The target is a DUF4332 domain-containing protein from Cyanophyceae.

Target sequence: MKFSTTSQTCSSLNFPIDQLPALSTEDCQKLKDHAITNTCTLLQKAGRNKAQKEELAIALGVRFQLLTKWIAFADLARIPAVGCQHCGVIVHSGIVSVEQLAQTPLDKLHKQIMRLQVQNFNRADLCPDIGEMSIWIKQAQQLMTKKIRAVI

Starting nanobody, numbered sequentially along the chain: QVKLEESGGGSVQAGGSLRLSCAASGHTYSDYSMGWFRQVPGKEREGVARIYPKYNFTWYADSVRDRFTISQDNAKNTVYLQMNSLKLEDTAIYYCTLRPSSGYSSSRSNYVWGQGTQVTVSS

Backbone model:
Amino acid sequence: MKFSTTSQTCSSLNFPIDQLPALSTEDCQKLKDHAITNTCTLLQKAGRNKAQKEELAIALGVRFQLLTKWIAFADLARIPAVGCQHCGVIVHSGIVSVEQLAQTPLDKLHKQIMRLQVQNFNRADLCPDIGEMSIWIKQAQQLMTKKIRAVI
Amino acid sequence: QVKLEESGGGSVQAGGSLRLSCAASGHTYSDYSMGWFRQVPGKEREGVARIYPKYNFTWYADSVRDRFTISQDNAKNTVYLQMNSLKLEDTAIYYCTLRPSSGYSSSRSNYVWGQGTQVTVSS
Repeated sequence: MKFSTTSQTCSSLNFPIDQLPALSTEDCQKLKDHAITNTCTLLQKAGRNKAQKEELAIALGVRFQLLTKWIAFADLARIPAVGCQHCGVIVHSGIVSVEQLAQTPLDKLHKQIMRLQVQNFNRADLCPDIGEMSIWIKQAQQLMTKKIRAVI
Repeated sequence: QVKLEESGGGSVQAGGSLRLSCAASGHTYSDYSMGWFRQVPGKEREGVARIYPKYNFTWYADSVRDRFTISQDNAKNTVYLQMNSLKLEDTAIYYCTLRPSSGYSSSRSNYVWGQGTQVTVSS
């Protein structure tokens, strides 16, 4: 039998868990086996502090470092202009939360992401443009102030 | 095929104004940007201003902030760059561009470039 954990209530963007970047089939199955099928549920089960995240990593049988990376992806994906499409580049540039992004100066973010794209792809032309990054920061700030009306 | 038709440009004295226009056709993107880059011979091109219609957002380079204004006629896919208080350093070839939203591991940059228009500011 059975079943399945309860559904979550979520007031931010929510994606199927298999849309997170660089999630192996094995790791995706570990999450699903613990009723973590979407980004919102991952954030809810991760809780608010390091101890709760450590407990989750043990329960899943995954390294803590890897779990914290997935949590960062899921958190940043709550930003409408970021989603699962851009959360990877933001995390790999060293920014691991909506709160951190909201406090990051635009010029610093641009330099960090530009450096990443040149180093890993040797293609500065593949970098998201500075205006896109400005939108990400603005939306991160809006999420932190909670001025946007709650939705589902 | 996306086509960009640019107009405006020319010569003006420092402190003067010019307005550039760019009409885009042949696309149905909902998440895109339009704007201008400029290039001085011998230097790398630089972004000047961009408009992001989906987000009701505009971006300006620091060197032109408060002097240039980008705007759009949404019904006609035309963007305008109003350039006020022009300085000698604003002399460049200005290129209208259109770009669909980009991604981290997605395809190559796909800016569509206009033919370019010369702006010359004299003392």

All structures and binding outcomes described here are computed predictions, not measurements.

Problem: What does P53→Q + R99→K, in the nanobody's CDR2 and CDR3 loops, do to binding?

Solution: It is predicted to weaken binding greatly. P53 has no steady contact, but R99 forms salt bridges with target D129 and E132 and a hydrogen bond to the backbone of target C127. The mutant cannot be placed reliably. Lysine keeps the charge but lacks arginine's branched hydrogen-bonding head, a plausible cause, though losing the proline may also loosen CDR2.

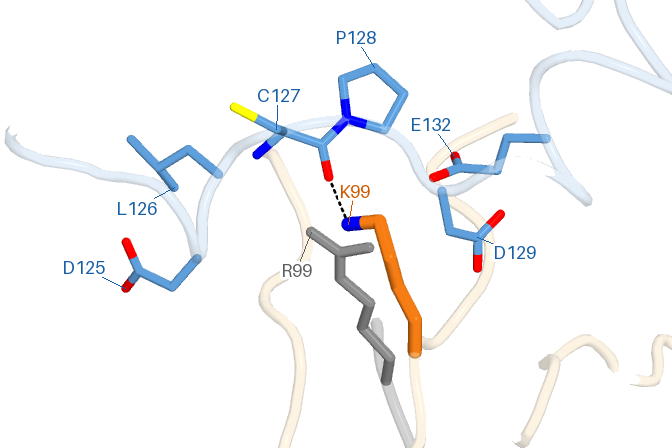
R99→K near target C127, D129 and E132, with the old side chain gray, the new one orange and target residues blue. These views use one predicted model apiece and draw its polar contacts as dashes; only those that persist from model to model count as bonds in the text.

Problem: How does Y104→R + S109→D, both in CDR3, compare with the starting sequence?

Solution: Predicted binding is weaker. In the parent sequence, Y104 rests against target V89, and S109 hydrogen-bonds to the backbone of target D125. The mutations put charges at both sites, and the resulting binding mode is too uncertain to show which matters.

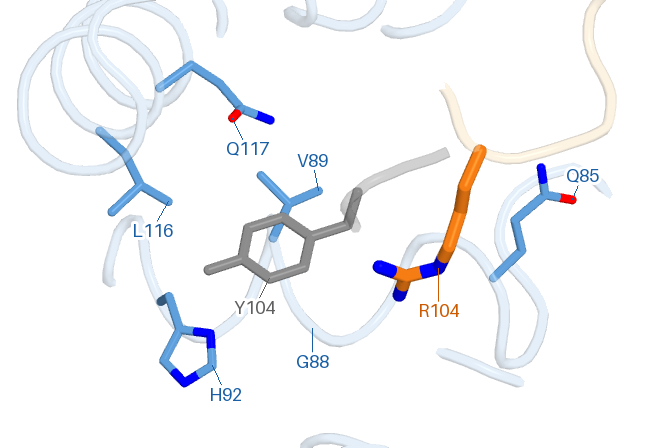
Y104→R, overlaid on the parent's pose, near target Q85, V89 and H92.

Problem: What follows from R99→Q + Y111→F in CDR3?

Solution: The pair is predicted to be highly deleterious. Neutral glutamine cannot make R99's salt bridges, and phenylalanine removes the hydroxyl from Y111, which grazes target D129. No dependable complex emerges. Both replacements of R99 fare badly, suggesting that arginine matters, although neither is tested alone.

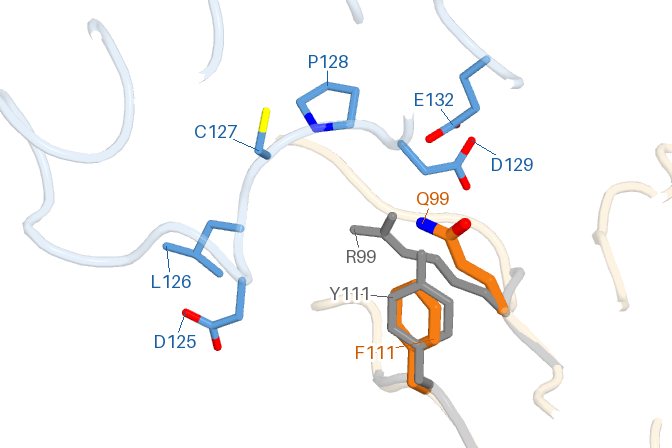
R99→Q + Y111→F, overlaid on the parent's pose, beside target D129 and E132.

Problem: What is the effect of S33→H + Y55→S + R108→Q, one mutation in each CDR?

Solution: Predicted binding is much weaker, with no clear docking position. In the parent sequence, S33 skims target D129, Y55 covers target A81 and I135, and R108 leans on target L126. Glutamine would relieve R108's possible repulsion from target R123, but lost aromatic packing or crowding by histidine may outweigh that.

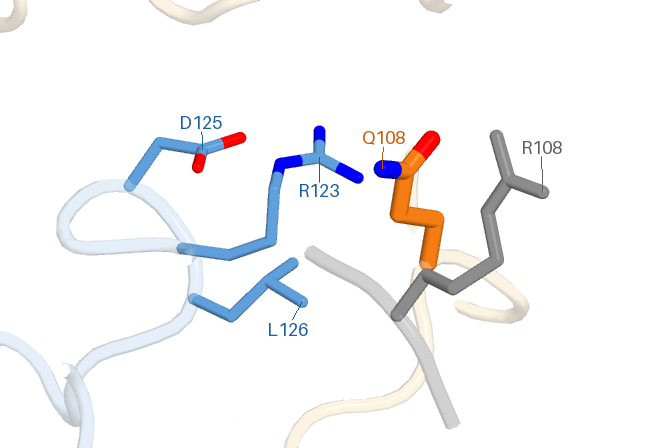
R108→Q near target R123, D125 and L126.

Problem: How does the nanobody respond to F57→W + Y104→I, in CDR2 and CDR3?

Solution: This design is predicted to impair binding severely. F57 lies along target helix residues S134, I135 and K138, where tryptophan may be too bulky. Isoleucine may also fall short of target V89, which Y104 reaches. Without a trustworthy model of the mutant complex, both ideas remain tentative.

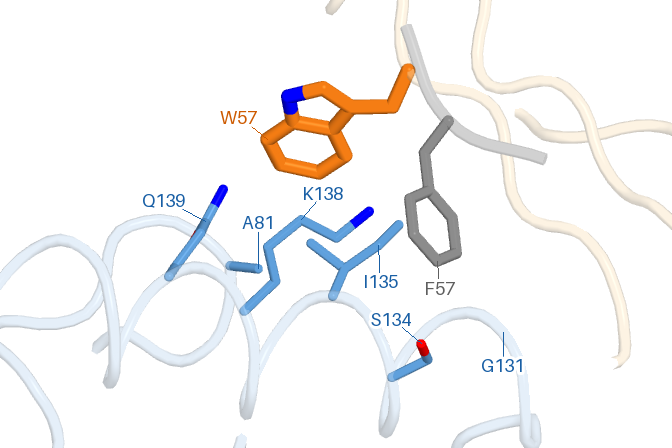
F57→W beside target S134, I135 and K138.

Problem: What happens with Y52→R + S102→N, in CDR2 and CDR3?

Solution: The mutations are predicted to diminish binding. Y52 hydrogen-bonds to target D129 and sits against target G131 and I135, while S102's backbone bonds to target H86. The mutant's placement is uncertain. Arginine could pair with the aspartate, but probably cannot reproduce the fit of a flat ring.

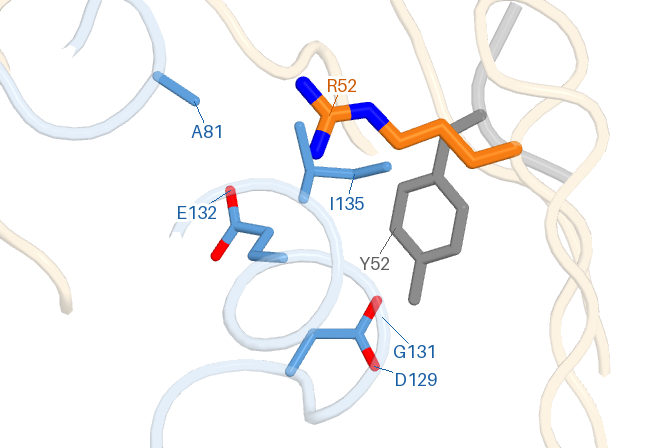
Y52→R near target D129, G131 and I135.

Problem: What does S101→I + Y104→R + S109→G do in CDR3?

Solution: It is predicted to boost binding greatly, and this design becomes the parent sequence. Where S101 only brushes the target, I101 packs against target E132. R104 has no steady contact, and G109 loses the serine's hydrogen bond to target D125. Meanwhile, binder R108 leaves the like charge of target R123, gaining contact with target P128 and a salt bridge to target E132. Better packing and charge pairing may explain the gain, but no single mutation can be credited.

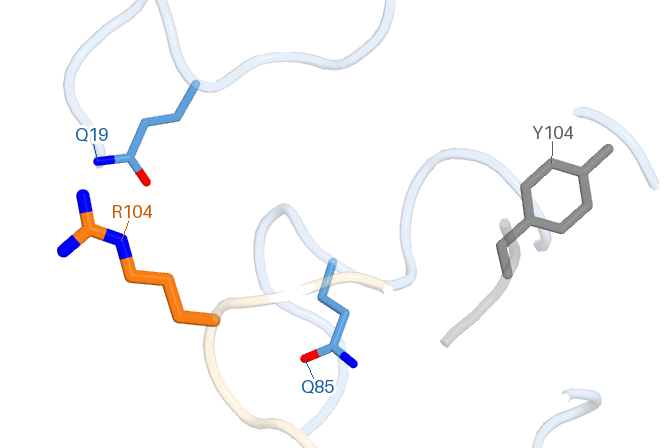
Y104→R near target Q19 and Q85, with the old binder overlaid on the new pose.

Problem: How does F57→V + W59→V in CDR2 compare with the new parent sequence?

Solution: Predicted binding is weaker. V57 only grazes target S134 and I135 and loses target K138, while V59 keeps target G131 but loses target I130. Binder Y55 parts from target A81, and R108 gives up its newly gained contacts. Two valines seem too short to cover this helix as the rings do.

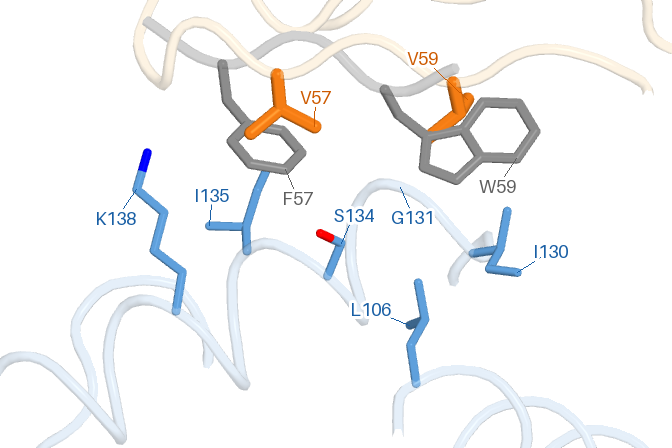
F57→V + W59→V near target I130, G131, S134 and I135.

Problem: What results from Y52→K + S106→L, in CDR2 and CDR3?

Solution: The pair is predicted to weaken binding sharply, leaving the nanobody's position unresolved. S106 has no stable target contact, so the likelier cause is losing Y52's ring and its hydrogen bond to target D129. An effect of leucine on loop shape cannot be excluded.

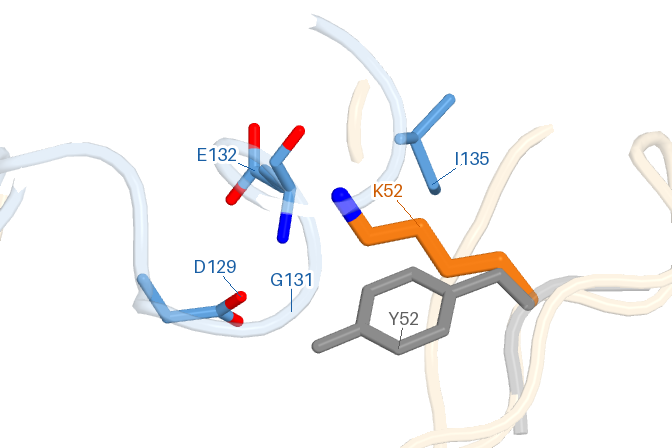
Y52→K, overlaid on the parent's pose, near target D129, E132 and I135.

Problem: How does D31→S + S105→I + G109→D, spanning CDR1 and CDR3, affect binding?

Solution: Predicted binding is far weaker, and no reliable arrangement is found. Neither D31 nor S105 steadily touches the target, and G109 only skims target D125. An aspartate there might be repelled, but these sparse contacts do not explain so large a loss.

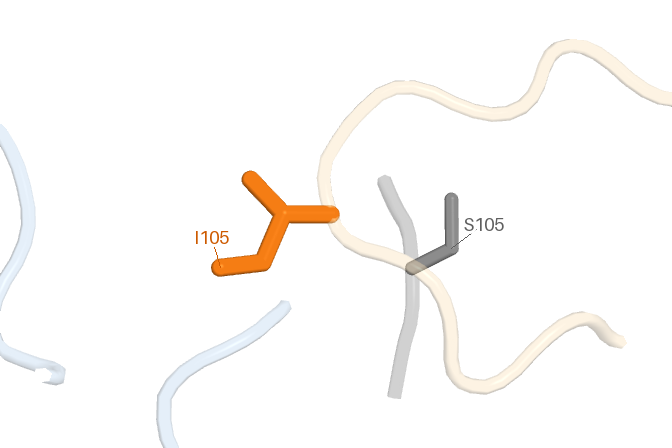
S105→I, overlaid on the parent's pose, with no target residue close enough to draw.

Problem: What comes of W59→K + R108→F, in CDR2 and CDR3?

Solution: This combination is predicted to be strongly deleterious. Lysine puts a charge where W59 covers target I130 and G131. Phenylalanine cannot supply R108's salt bridge to target E132 or its hydrogen bond to the backbone of target L126. Either change could explain why the mutant has no well-defined fit.

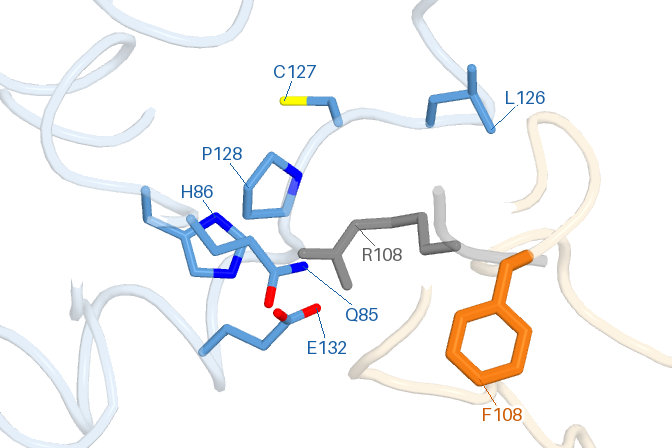
R108→F, overlaid on the parent's pose, near target L126, P128 and E132.

Problem: What does Y52→H + S105→P, in CDR2 and CDR3, change?

Solution: It is predicted to diminish binding greatly, and the new contacts cannot be assigned. Histidine keeps a ring but may not reach target D129 as tyrosine's hydroxyl does, while proline may constrain CDR3. Every design that replaces Y52 has lost ground, though always alongside another mutation.

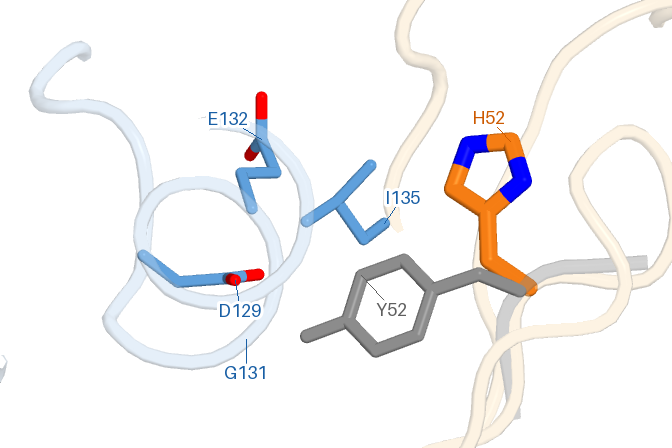
Y52→H, overlaid on the parent's pose, beside target D129, G131 and I135.

Problem: How does S33→L + W59→I + S106→E fare across the three CDRs?

Solution: Predicted binding is much weaker, with no convincing bound geometry. Isoleucine is hydrophobic but offers target I130 and G131 less surface than tryptophan. Leucine may also crowd the spot where S33 approaches target D129, and glutamate adds charge at a position with no steady partner.

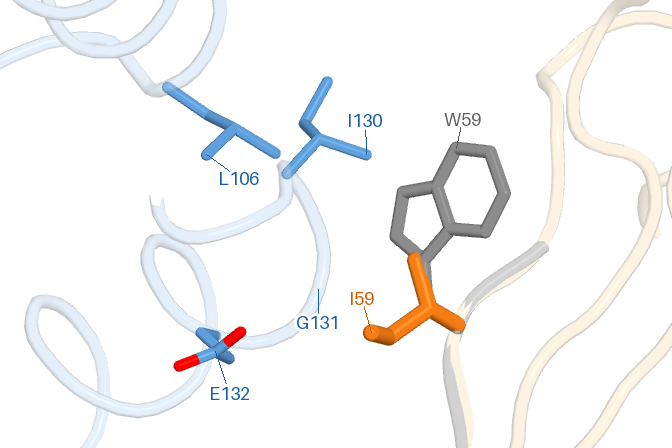
W59→I, overlaid on the parent's pose, near target L106, I130 and G131.

Problem: What is the outcome of S102→K + R108→L in CDR3?

Solution: The design is predicted to impair binding heavily. Leucine might preserve some of R108's packing, but not its salt bridge to target E132. Lysine adds length and charge where S102 lightly meets target Q85. The modelled complex is too uncertain to separate these effects.

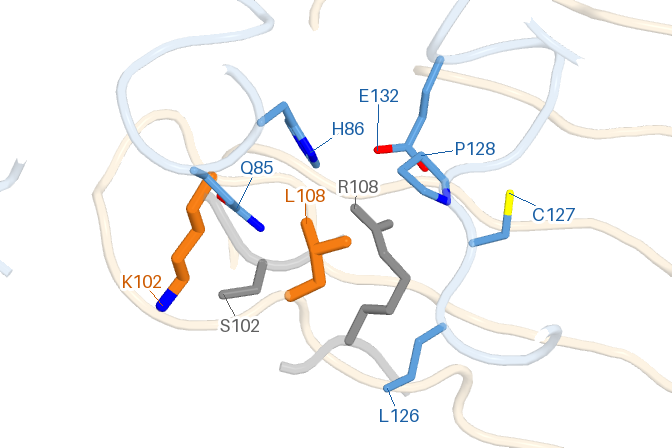
S102→K + R108→L near target Q85, L126 and E132.

Problem: How does P100→F + G109→D in CDR3 affect binding?

Solution: It is predicted to strengthen binding, and both mutations join the parent sequence. The nanobody shifts, and D109 rests against target Q85 and hydrogen-bonds to it. Binder R50 gains a salt bridge to target D129, and G103 pairs backbone to backbone with target P80 and C84. In exchange, Y55 loses target A81, and F57 loses target S134 and K138. Position 100 has no steady contact before or after, so replacing proline may act through loop shape. Earlier designs with D109 lose ground, suggesting that its value depends on context.

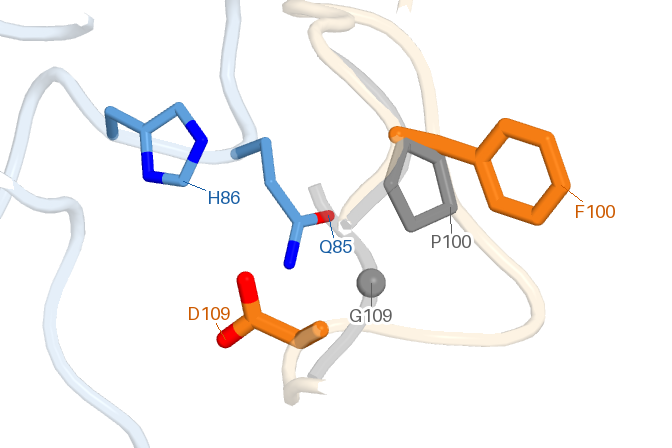
P100→F + G109→D near target Q85 and H86, with the old binder overlaid on the new pose.

Problem: What happens with F57→L + S105→I, in CDR2 and CDR3?

Solution: The pair is predicted to improve binding, and both mutations are kept. L57 preserves phenylalanine's contacts with target G131 and I135, so a ring seems unnecessary there in this pose. Whereas S105 merely grazes target Q85, I105 nestles against target Q19 and C84. That added packing plausibly supplies the gain, though the mutations are not tested separately.

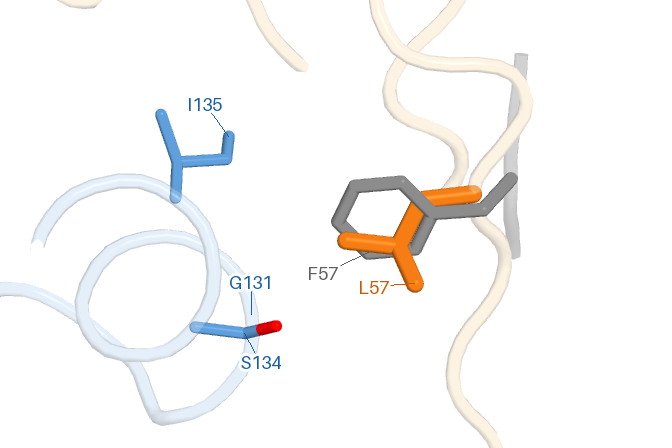
F57→L beside target G131, S134 and I135.

The best design carries F57→L + P100→F + S101→I + Y104→R + S105→I + S109→D, and its predicted binding is far stronger than the starting nanobody's.

Final sequence: QVKLEESGGGSVQAGGSLRLSCAASGHTYSDYSMGWFRQVPGKEREGVARIYPKYNLTWYADSVRDRFTISQDNAKNTVYLQMNSLKLEDTAIYYCTLRFISGRISSRDNYVWGQGTQVTVSS

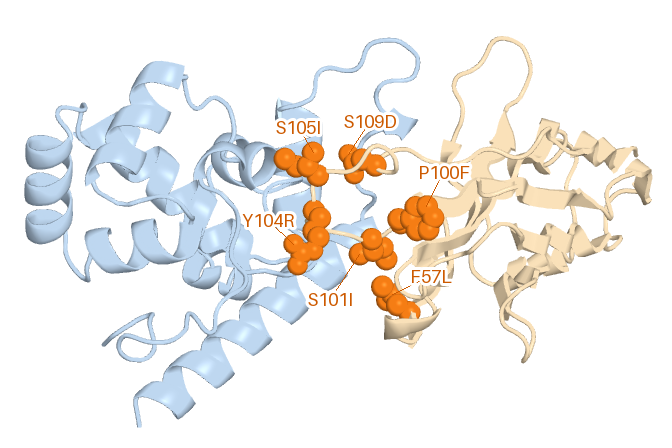
The whole final complex, with the target pale blue, the binder pale orange and side chains that differ from the start as orange spheres.

The predictions favor a binder that meets the target's acidic patch with arginines and tyrosines. In the confidently modelled final interface, binder R45, R50 and R99 form salt bridges with target D125, D129 and E132, respectively, while binder Y52 and Y111 hydrogen-bond to target D129. Sizeable hydrophobic side chains surround these bonds: binder Y52, Y55, L57 and W59 cover the target helix at I130, G131 and I135, and binder I101 and W113 lie against target E132 and D125.

Along the target's P80 to Q85 loop, the models favor backbone pairing through binder G103, a branched hydrophobic residue at 105 and a hydrogen-bonding aspartate at 109, although the last two appear in improved designs only alongside F100. They argue against replacing binder Y52 or R99, even with similar residues, and against shrinking or charging W59. Designs that replace binder R108 also fare poorly, though all precede the final pose. Because every design combines mutations, these preferences are inferences, best applied together with the surrounding loop sequence.